Editing an antibody Fv against an Rrf2 family regulator

The target was an Rrf2 family transcriptional regulator from Anaerolinea, possibly a single domain of it: MTIKIQSIVTNVNDIDLLRCMTISYIFRGGTMFRISRRLDYGLQLMTALAQSDQNHAQATASLADRLGIPLPFLHQIGRSLIQGGLIKATPGPRGGLRLNRRAEDITLLQIVETLEGPVRITPEPNGNGNHHGVNTQVVWESLQNKVMAHLSSIRLSEIASGMESTPEKVFTTFASSN

The starting Fv, with VH and VL each numbered sequentially, was: VH: QVQLQESGPGLVAPSQSLSITCTVSGFSLKKYGMNWVRQPPGKGLEWLGMIRKSDDTYYNSALKSRLSISKDNSKSQVFLKMNSLHTDDTARYYCARSQPGYMDYWGQGTTVTVSS VL: DIVLTQSPASLSASVGETVTITCRASGNLFKNLAWYQQKQGKSPQLLVYYAYLLADGVPSRFSGSGSGTQYSLKINSLQPDDFGSYYCQHEGGSVTFGGGTKLEIK

Predicted starting complex, target first:
């Protein structure tokens, strides 16, 4: 159903409507709760390397073509993953990229942190420590902790075997933290 | 509630074998691996081995020739067997649930004394 | 094989003090380091994983830090219940524990 912009604009001076629009805009229009393209491409690269013979380096240009990722972007992602110790580059005409650690020893958290830095869903707490009764920061810190625990529970090897089967298997792997 | 409970023989003679059972509840052994860790009296923690959800096993290299870890998913049990016991094997034996890189839940442990 | 060296081996401190325990590795751990607390006569309990992430239910006065080969556990405002032994742990191809740090009341 299409929402008419004319009706929203003509009613903007309603305080309750402004709150609804603000909450809806934050929830729908922001980049909050979105996986970055850099992270998605990085995971695709790591998955492709995990599905390969670990004694066989893959040329970066071949990976970019196969994954449909622009080569300059894949070079940038690769440099970050090398710096983080997750992959290594072999020089020479048969060179390229391969995993630097076993796929079963690499977690999704390590990939995320290597590419995006420490995961932070909430803003940094105010340094003065004041609050006025209801501490909603506890709710966000709880969510932050659950996200981090879940990311740490997923091995790259599980993602690689799920990606060979179906996307539903990957979701089942994420849901298996009971 | 996640729970782990070790059950073992208590007293065992040297040269015999040790069998310890870890019985778990609140989670599936199809989804989590298990570590075995021991602690001699007054000493630190020593990792013995683990079994992953895939049934792959890994052992402390110094003890590998004497250790066997197995499981029964349907009974929610993990088993540790250690052969050719020495008095130095006297320790408290723990099972602990595996996560990648750490152990999030531990049993209470069972004490095994190896003595003639 | 990775060797973990904890220091100090033992430490005396008073309630309310802040202490730091260190764990040094023979090679890069890539933050794959956990900390455990073991109170006298009890099982170990997870405090910290991935070098800095607190396990569920662990008070925020505990914090972990470090990277590469050097890691620390900090305990602010020691409580009576914090006395006991502390172990660092790494998983690579195998699992290794540090030698432990005994924290005693002064």

All structures and outcomes below were predicted by computer, and none was measured experimentally.

1. The first candidate combined VH Y102R, VL N32D and VL Y52R, and predicted binding was improved. In CDR-L2, VL R52 formed a salt bridge with target E113 where the tyrosine had made a hydrogen bond, although VL K31 lost its own bridge to that glutamate. VH R102, in CDR-H3, preserved the hydrogen bond to target S152. VL D32, in CDR-L1, lightly contacted target R101 as well as Q110. Better charge pairing may have helped, but no single edit could be credited. This candidate became the incumbent, with all three edits.

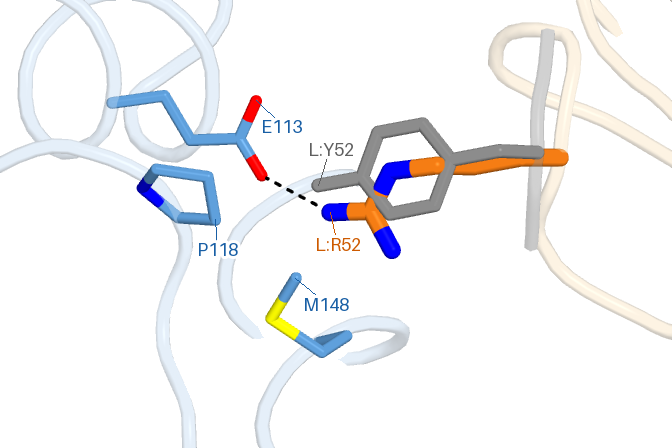
VL Y52R beside target E113, P118 and M148, with the old side chain in gray, the new one in orange and target residues in blue. Dashes in these pictures mark polar contacts in a single prediction; some don't hold up in repeat predictions, and the text doesn't count them.

2. VH S98Y with VL G93E was predicted to be severely damaging. The candidate could not be placed reliably on the target. In the incumbent, VH S98 in CDR-H3 had just grazed target R155, and the backbone of VL G93 in CDR-L3 had hydrogen-bonded to target D105. A glutamate near that aspartate could have been repelled, or the tyrosine could have crowded CDR-H3. Neither edit was kept.

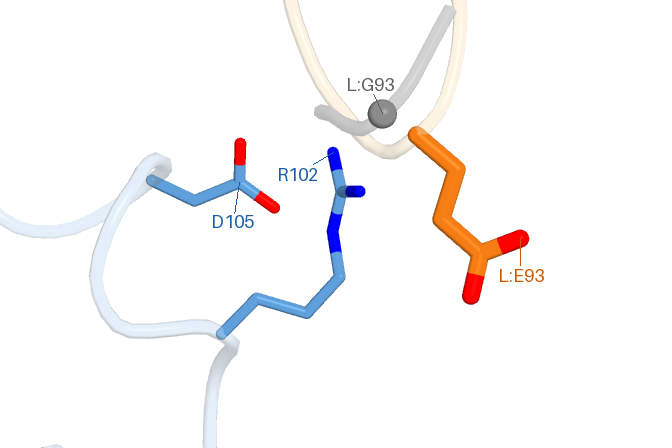
VL G93E laid onto the incumbent's pose, near target R102 and D105.

3. With VH Q99L, VH M103F and VL G93D, predicted binding was reduced. VL D93 gave up the backbone hydrogen bond to target D105 and put a negative charge beside it, while VL E91 lost its salt bridge to target R155. In CDR-H3, VH L99 kept only a faint contact with target R155, and VH position 103 made no consistent contact before or after. Repulsion between the aspartates was a plausible cause, though not an isolated one. The incumbent stood.

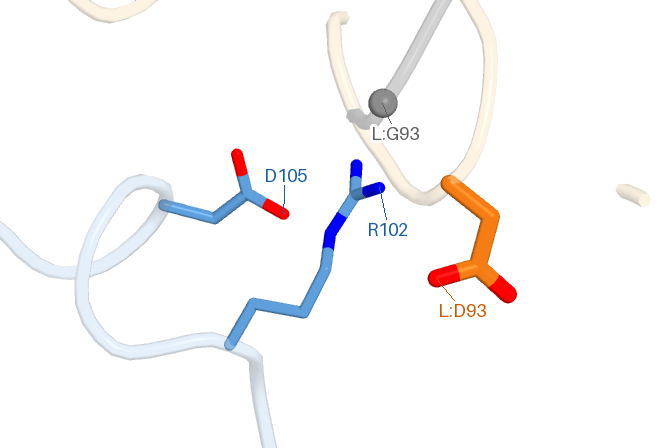
VL G93D with target R102 and D105.

4. VH Y58R, in CDR-H2, left predicted binding essentially unchanged. The tyrosine's hydrogen bond to target E104 became a salt bridge, and VL D32 gained a bridge to target R101. However, the new arginine also sat close to target R102, so attraction and repulsion may have cancelled. The incumbent kept its tyrosine.

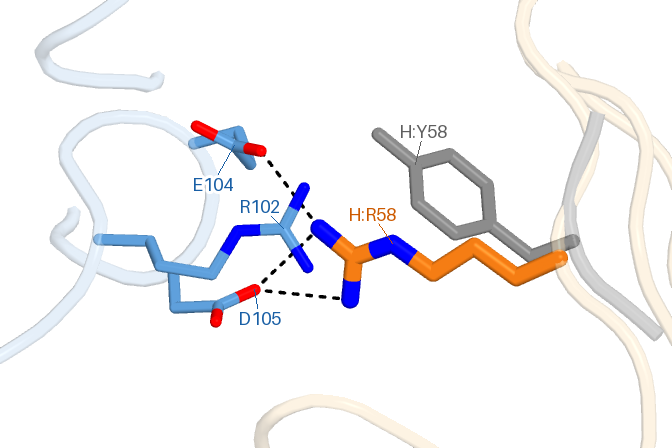
VH Y58R with target R102, E104 and D105.

5. The candidate carrying VH Y58W and VL Y49R was a much poorer predicted binder. No trustworthy arrangement of the complex emerged. The framework residue VL Y49 had rested against A149 in a target helix, and VH Y58 had hydrogen-bonded to target E104. A charged side chain might have suited the small, nonpolar alanine badly, and tryptophan might have been too bulky, but their effects could not be separated. Both were discarded.

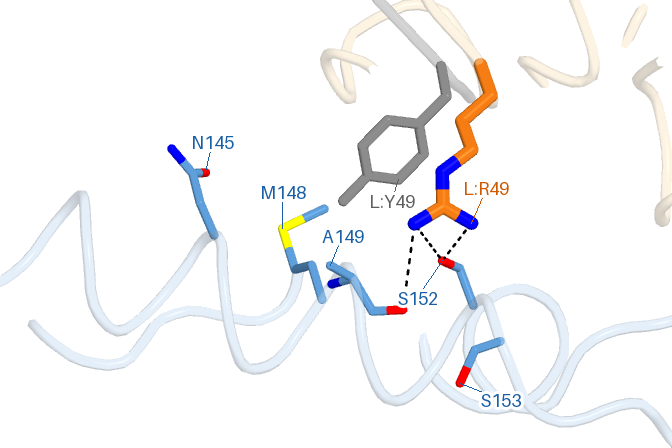
VL Y49R with target N145, M148, A149, S152 and S153.

6. VL G92S, in CDR-L3, was predicted to be advantageous. Glycine had only brushed target D105, whereas serine hydrogen-bonded to it. VL D32 also gained a salt bridge to target R101 and a hydrogen bond to Q110, while VH Y58 lost its hydrogen bond to target E104. A small hydroxyl side chain is a natural partner for a carboxylate, and it may have settled the neighbouring loops too. The edit was carried into a new incumbent.

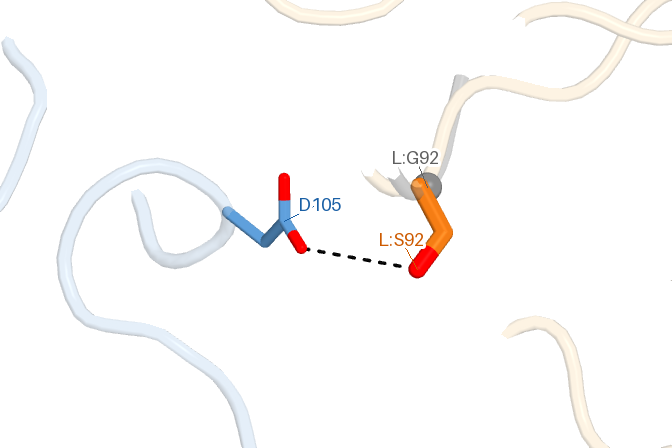
VL G92S with target D105.

7. The reversion VL R52Y was predicted to be tolerated, with no real gain or loss. Tyrosine hydrogen-bonded to target E113 in place of the arginine's salt bridge, and VL K31 recovered its bridge to the same residue. The lysine apparently compensated, which suggested that the arginine alone did not explain the gain in candidate 1. VL R52 stayed in the incumbent.

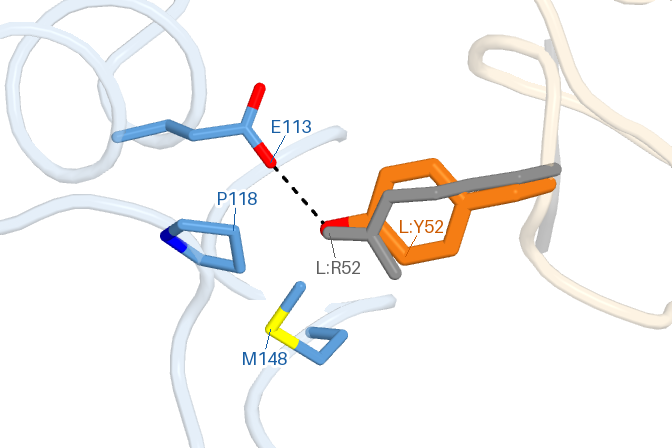
VL R52Y with target E113, P118 and M148.

8. Predicted binding was also about the same with VH Y58F. By this stage the tyrosine made only a glancing contact with target E104, and phenylalanine did likewise. The hydroxyl therefore seemed dispensable in this background. The edit was not adopted.

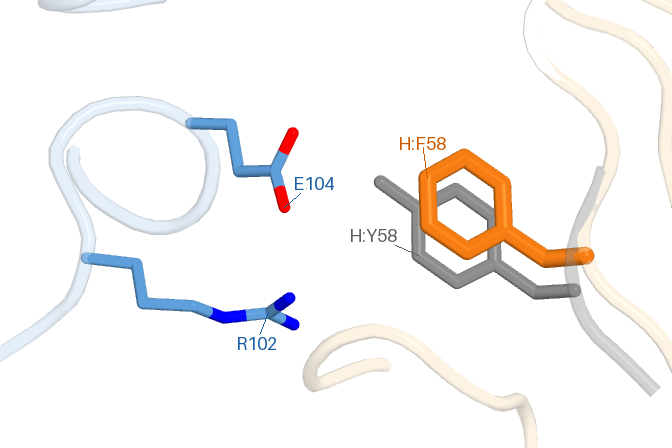
VH Y58F with target R102 and E104.

9. Together, VH R102F, VL R52K and VL S92F greatly reduced predicted binding. The Fv shifted on the target. VH F102 could not maintain the hydrogen bond to target S152, VL K52 lay against target M148 instead of pairing with E113, and VL F92 traded the hydrogen bond to target D105 for packing against R101. VH P100 also left target S153, and VL Y49 left target A149. Losing these polar anchors together probably unseated the Fv, and the incumbent was retained.

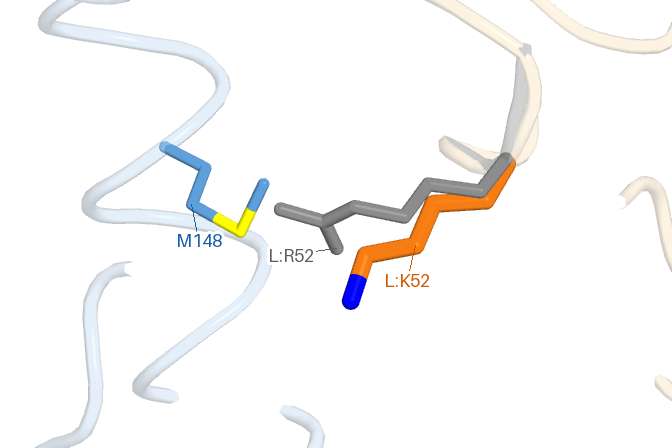
VL R52K near target M148, with the earlier binder laid onto the new pose.

10. VL Y50E and VL L53V, both in CDR-L2, gave a far poorer predicted binder. VL Y50 had covered target L109 and Q110. The glutamate still touched L109 and hydrogen-bonded to target T107 and S152, while VL V53 kept the contact with target M148 and added A149. But the Fv had moved, breaking the links from VL E91 to target R155, VL S92 to target D105 and VH P100 to target S153. The new hydrogen bonds evidently did not make up for this, perhaps because the partly nonpolar patch suited a ring better than a charge. Both edits were dropped.

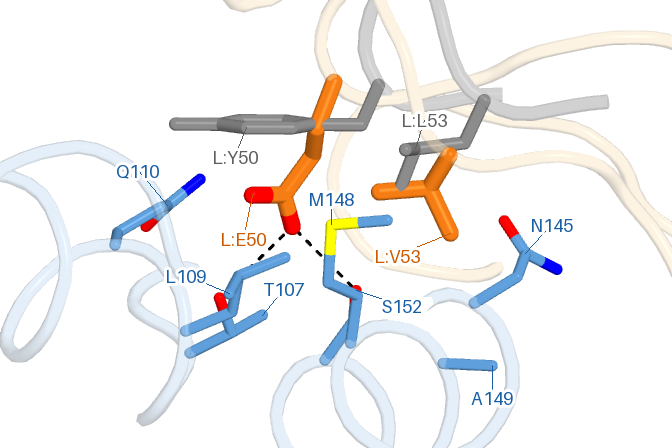
VL Y50E and VL L53V with target T107, L109, Q110, M148, A149 and S152.

11. VL Y49I was predicted to be damaging. Isoleucine still lay against target A149, VL F30 gained a backbone hydrogen bond to target Q110, and VL K31 bridged to target E113. These contacts did not explain the decline. Possibly the flat ring fitted the helix surface better than a branched side chain did. The incumbent kept VL Y49.

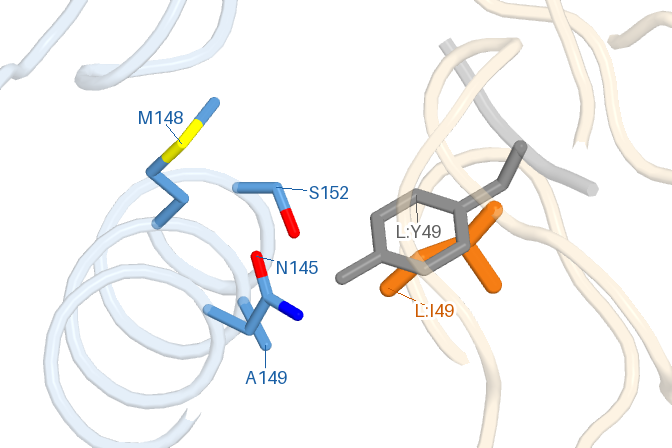
VL Y49I with target N145, M148, A149 and S152.

12. For VH Y58L, VH P100A and VL G93E, predicted binding was sharply reduced. The complex had no dependable predicted arrangement. VH P100 had nestled against target S153 and R155, and alanine would offer less surface and leave CDR-H3 more flexible. The candidate also removed the ring at VH position 58 and again put an acid at VL position 93, near target D105. Any of these could have contributed, and none was kept.

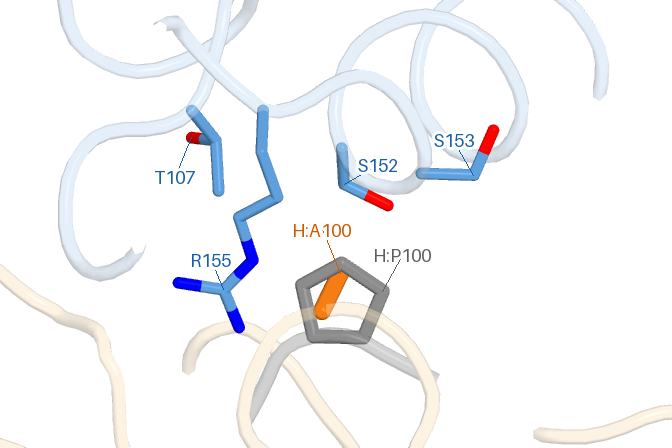
VH P100A with target T107, S152, S153 and R155.

13. The pairing of VH P100Q and VL Y50H was predicted to be highly damaging. Here too, the Fv's position on the target was uncertain. The edits replaced the proline against target S153 and R155 and the tyrosine over target L109 and Q110 with more polar residues. Weaker packing at either site was a reasonable explanation, and the incumbent remained.

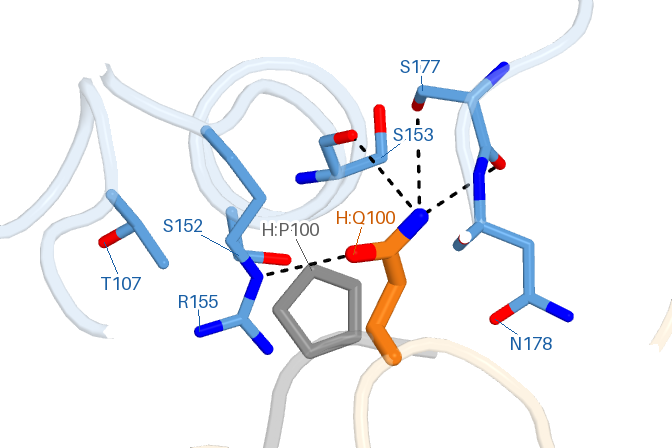
VH P100Q with target T107, S152, S153 and R155.

14. Combining VL D32N, VL R52Y and VL S92P produced a poorer predicted binder. VL N32 retained the hydrogen bond to target Q110 but lost the salt bridge to R101. VL P92 pressed against target D105 without hydrogen-bonding, VL Y52 hydrogen-bonded to target E113, and VL E91 lost its bridge to target R155. Since VL R52Y alone had been tolerated in this incumbent, the other two edits were the likelier causes. The candidate was set aside.

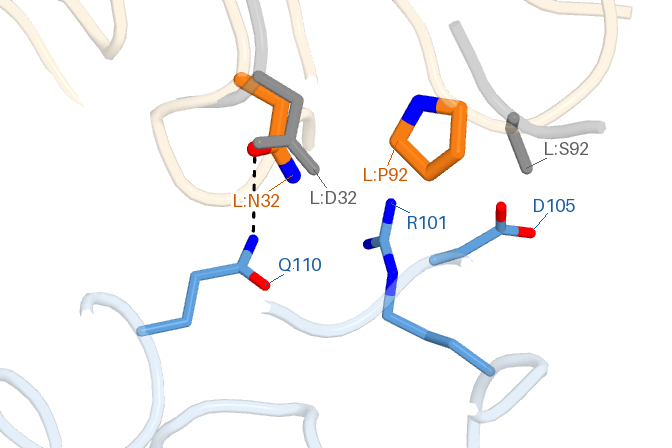
VL D32N and VL S92P with target R101, D105 and Q110.

15. VH Y58Q reduced predicted binding. Glutamine lost even the light contact with target E104. Further away, VL F30 moved from target R101 to G84, and VL D32 lost its hydrogen bond to target Q110. Phenylalanine and arginine had each been tolerated at this position and each reached E104, so some contact there may have helped to orient the Fv. The tyrosine was retained.

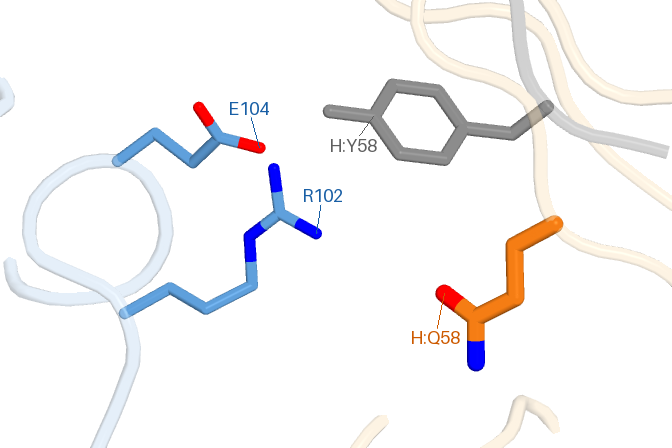
VH Y58Q with target R102 and E104.

16. VH S98E with VL G93R made a better predicted binder. VH E98 formed a salt bridge with target R155, where serine had made no consistent contact. VL R93 replaced the backbone hydrogen bond to target D105 with a salt bridge to E104 and lay along target R102 and E104, despite sharing a charge with R102. VL S92 lost its hydrogen bond to target D105, while VL Y49 gained one to the backbone of target A149. Both edits supplied a complementary charge, so either or both could have been responsible. The pair entered the incumbent.

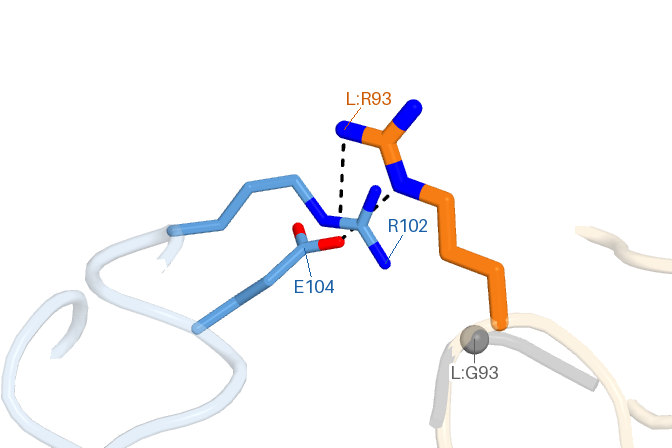
VL G93R near target R102 and E104, with the earlier binder laid onto the new pose.

17. With VH K31D, VH R52Q and VL R93G, predicted binding was reduced. In CDR-H2, VH R52 had bridged to target E104 and lain against R155, and glutamine did neither. VL G93 only skimmed target R102 and D105, forfeiting the arginine's bridge to E104. VH position 31, in CDR-H1, had no consistent contact either way. Leaving target E104 without these positive partners was the most likely cause, and the incumbent was kept.

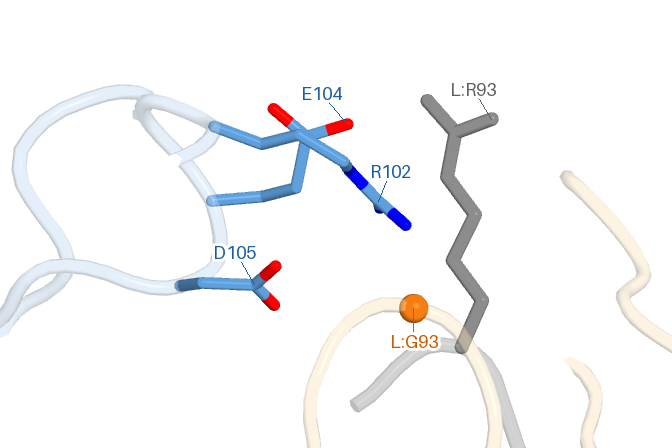
VL R93G with target R102, E104 and D105.

Candidate 16 was the best design overall, a far better predicted binder than the start, with a confidently modelled interface. It carried VH S98E and Y102R together with VL N32D, Y52R, G92S and G93R.

Its sequence was: VH: QVQLQESGPGLVAPSQSLSITCTVSGFSLKKYGMNWVRQPPGKGLEWLGMIRKSDDTYYNSALKSRLSISKDNSKSQVFLKMNSLHTDDTARYYCAREQPGRMDYWGQGTTVTVSS VL: DIVLTQSPASLSASVGETVTITCRASGNLFKDLAWYQQKQGKSPQLLVYYARLLADGVPSRFSGSGSGTQYSLKINSLQPDDFGSYYCQHESRSVTFGGGTKLEIK

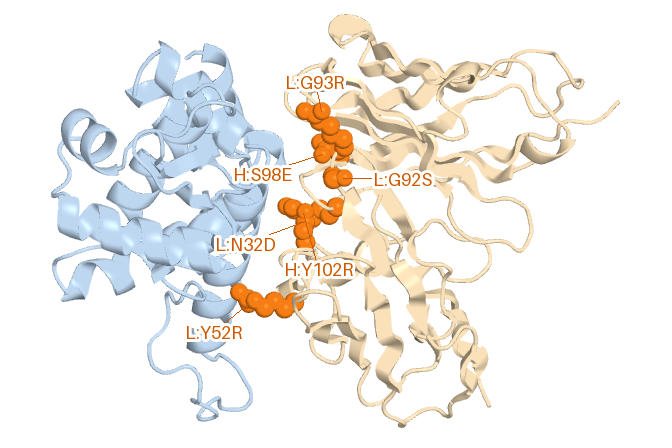
The whole final complex, with the target in pale blue, the binder in pale orange and side chains that differ from the start as orange spheres.

For this target, the predictions favored matched charges around a set of packing residues. Target E104 paired with arginines at VH 52 and VL 93, target E158 with VH K53, and target R155 with glutamates at VH 98 and VL 91. Target E113 accepted either arginine or tyrosine at VL 52, and target S152 took a hydrogen bond from either at VH 102. Serine was preferred to glycine at VL 92, although its bond to target D105 did not persist. Packing came from VH P100 against target S153 and R155, VL F30 against target R101, and VL Y49, Y50 and L53 against target A149, L109 and Q110, and M148 respectively. VH 58 tolerated tyrosine, phenylalanine or arginine.

The clearest edits to avoid were VL Y49I and VH Y58Q, each of which reduced predicted binding alone. The predictions also disfavored an acid at VL 93, replacing VH P100 or VL Y50, and stripping polar partners from target E104, D105 or S152, though that evidence came only from combined edits.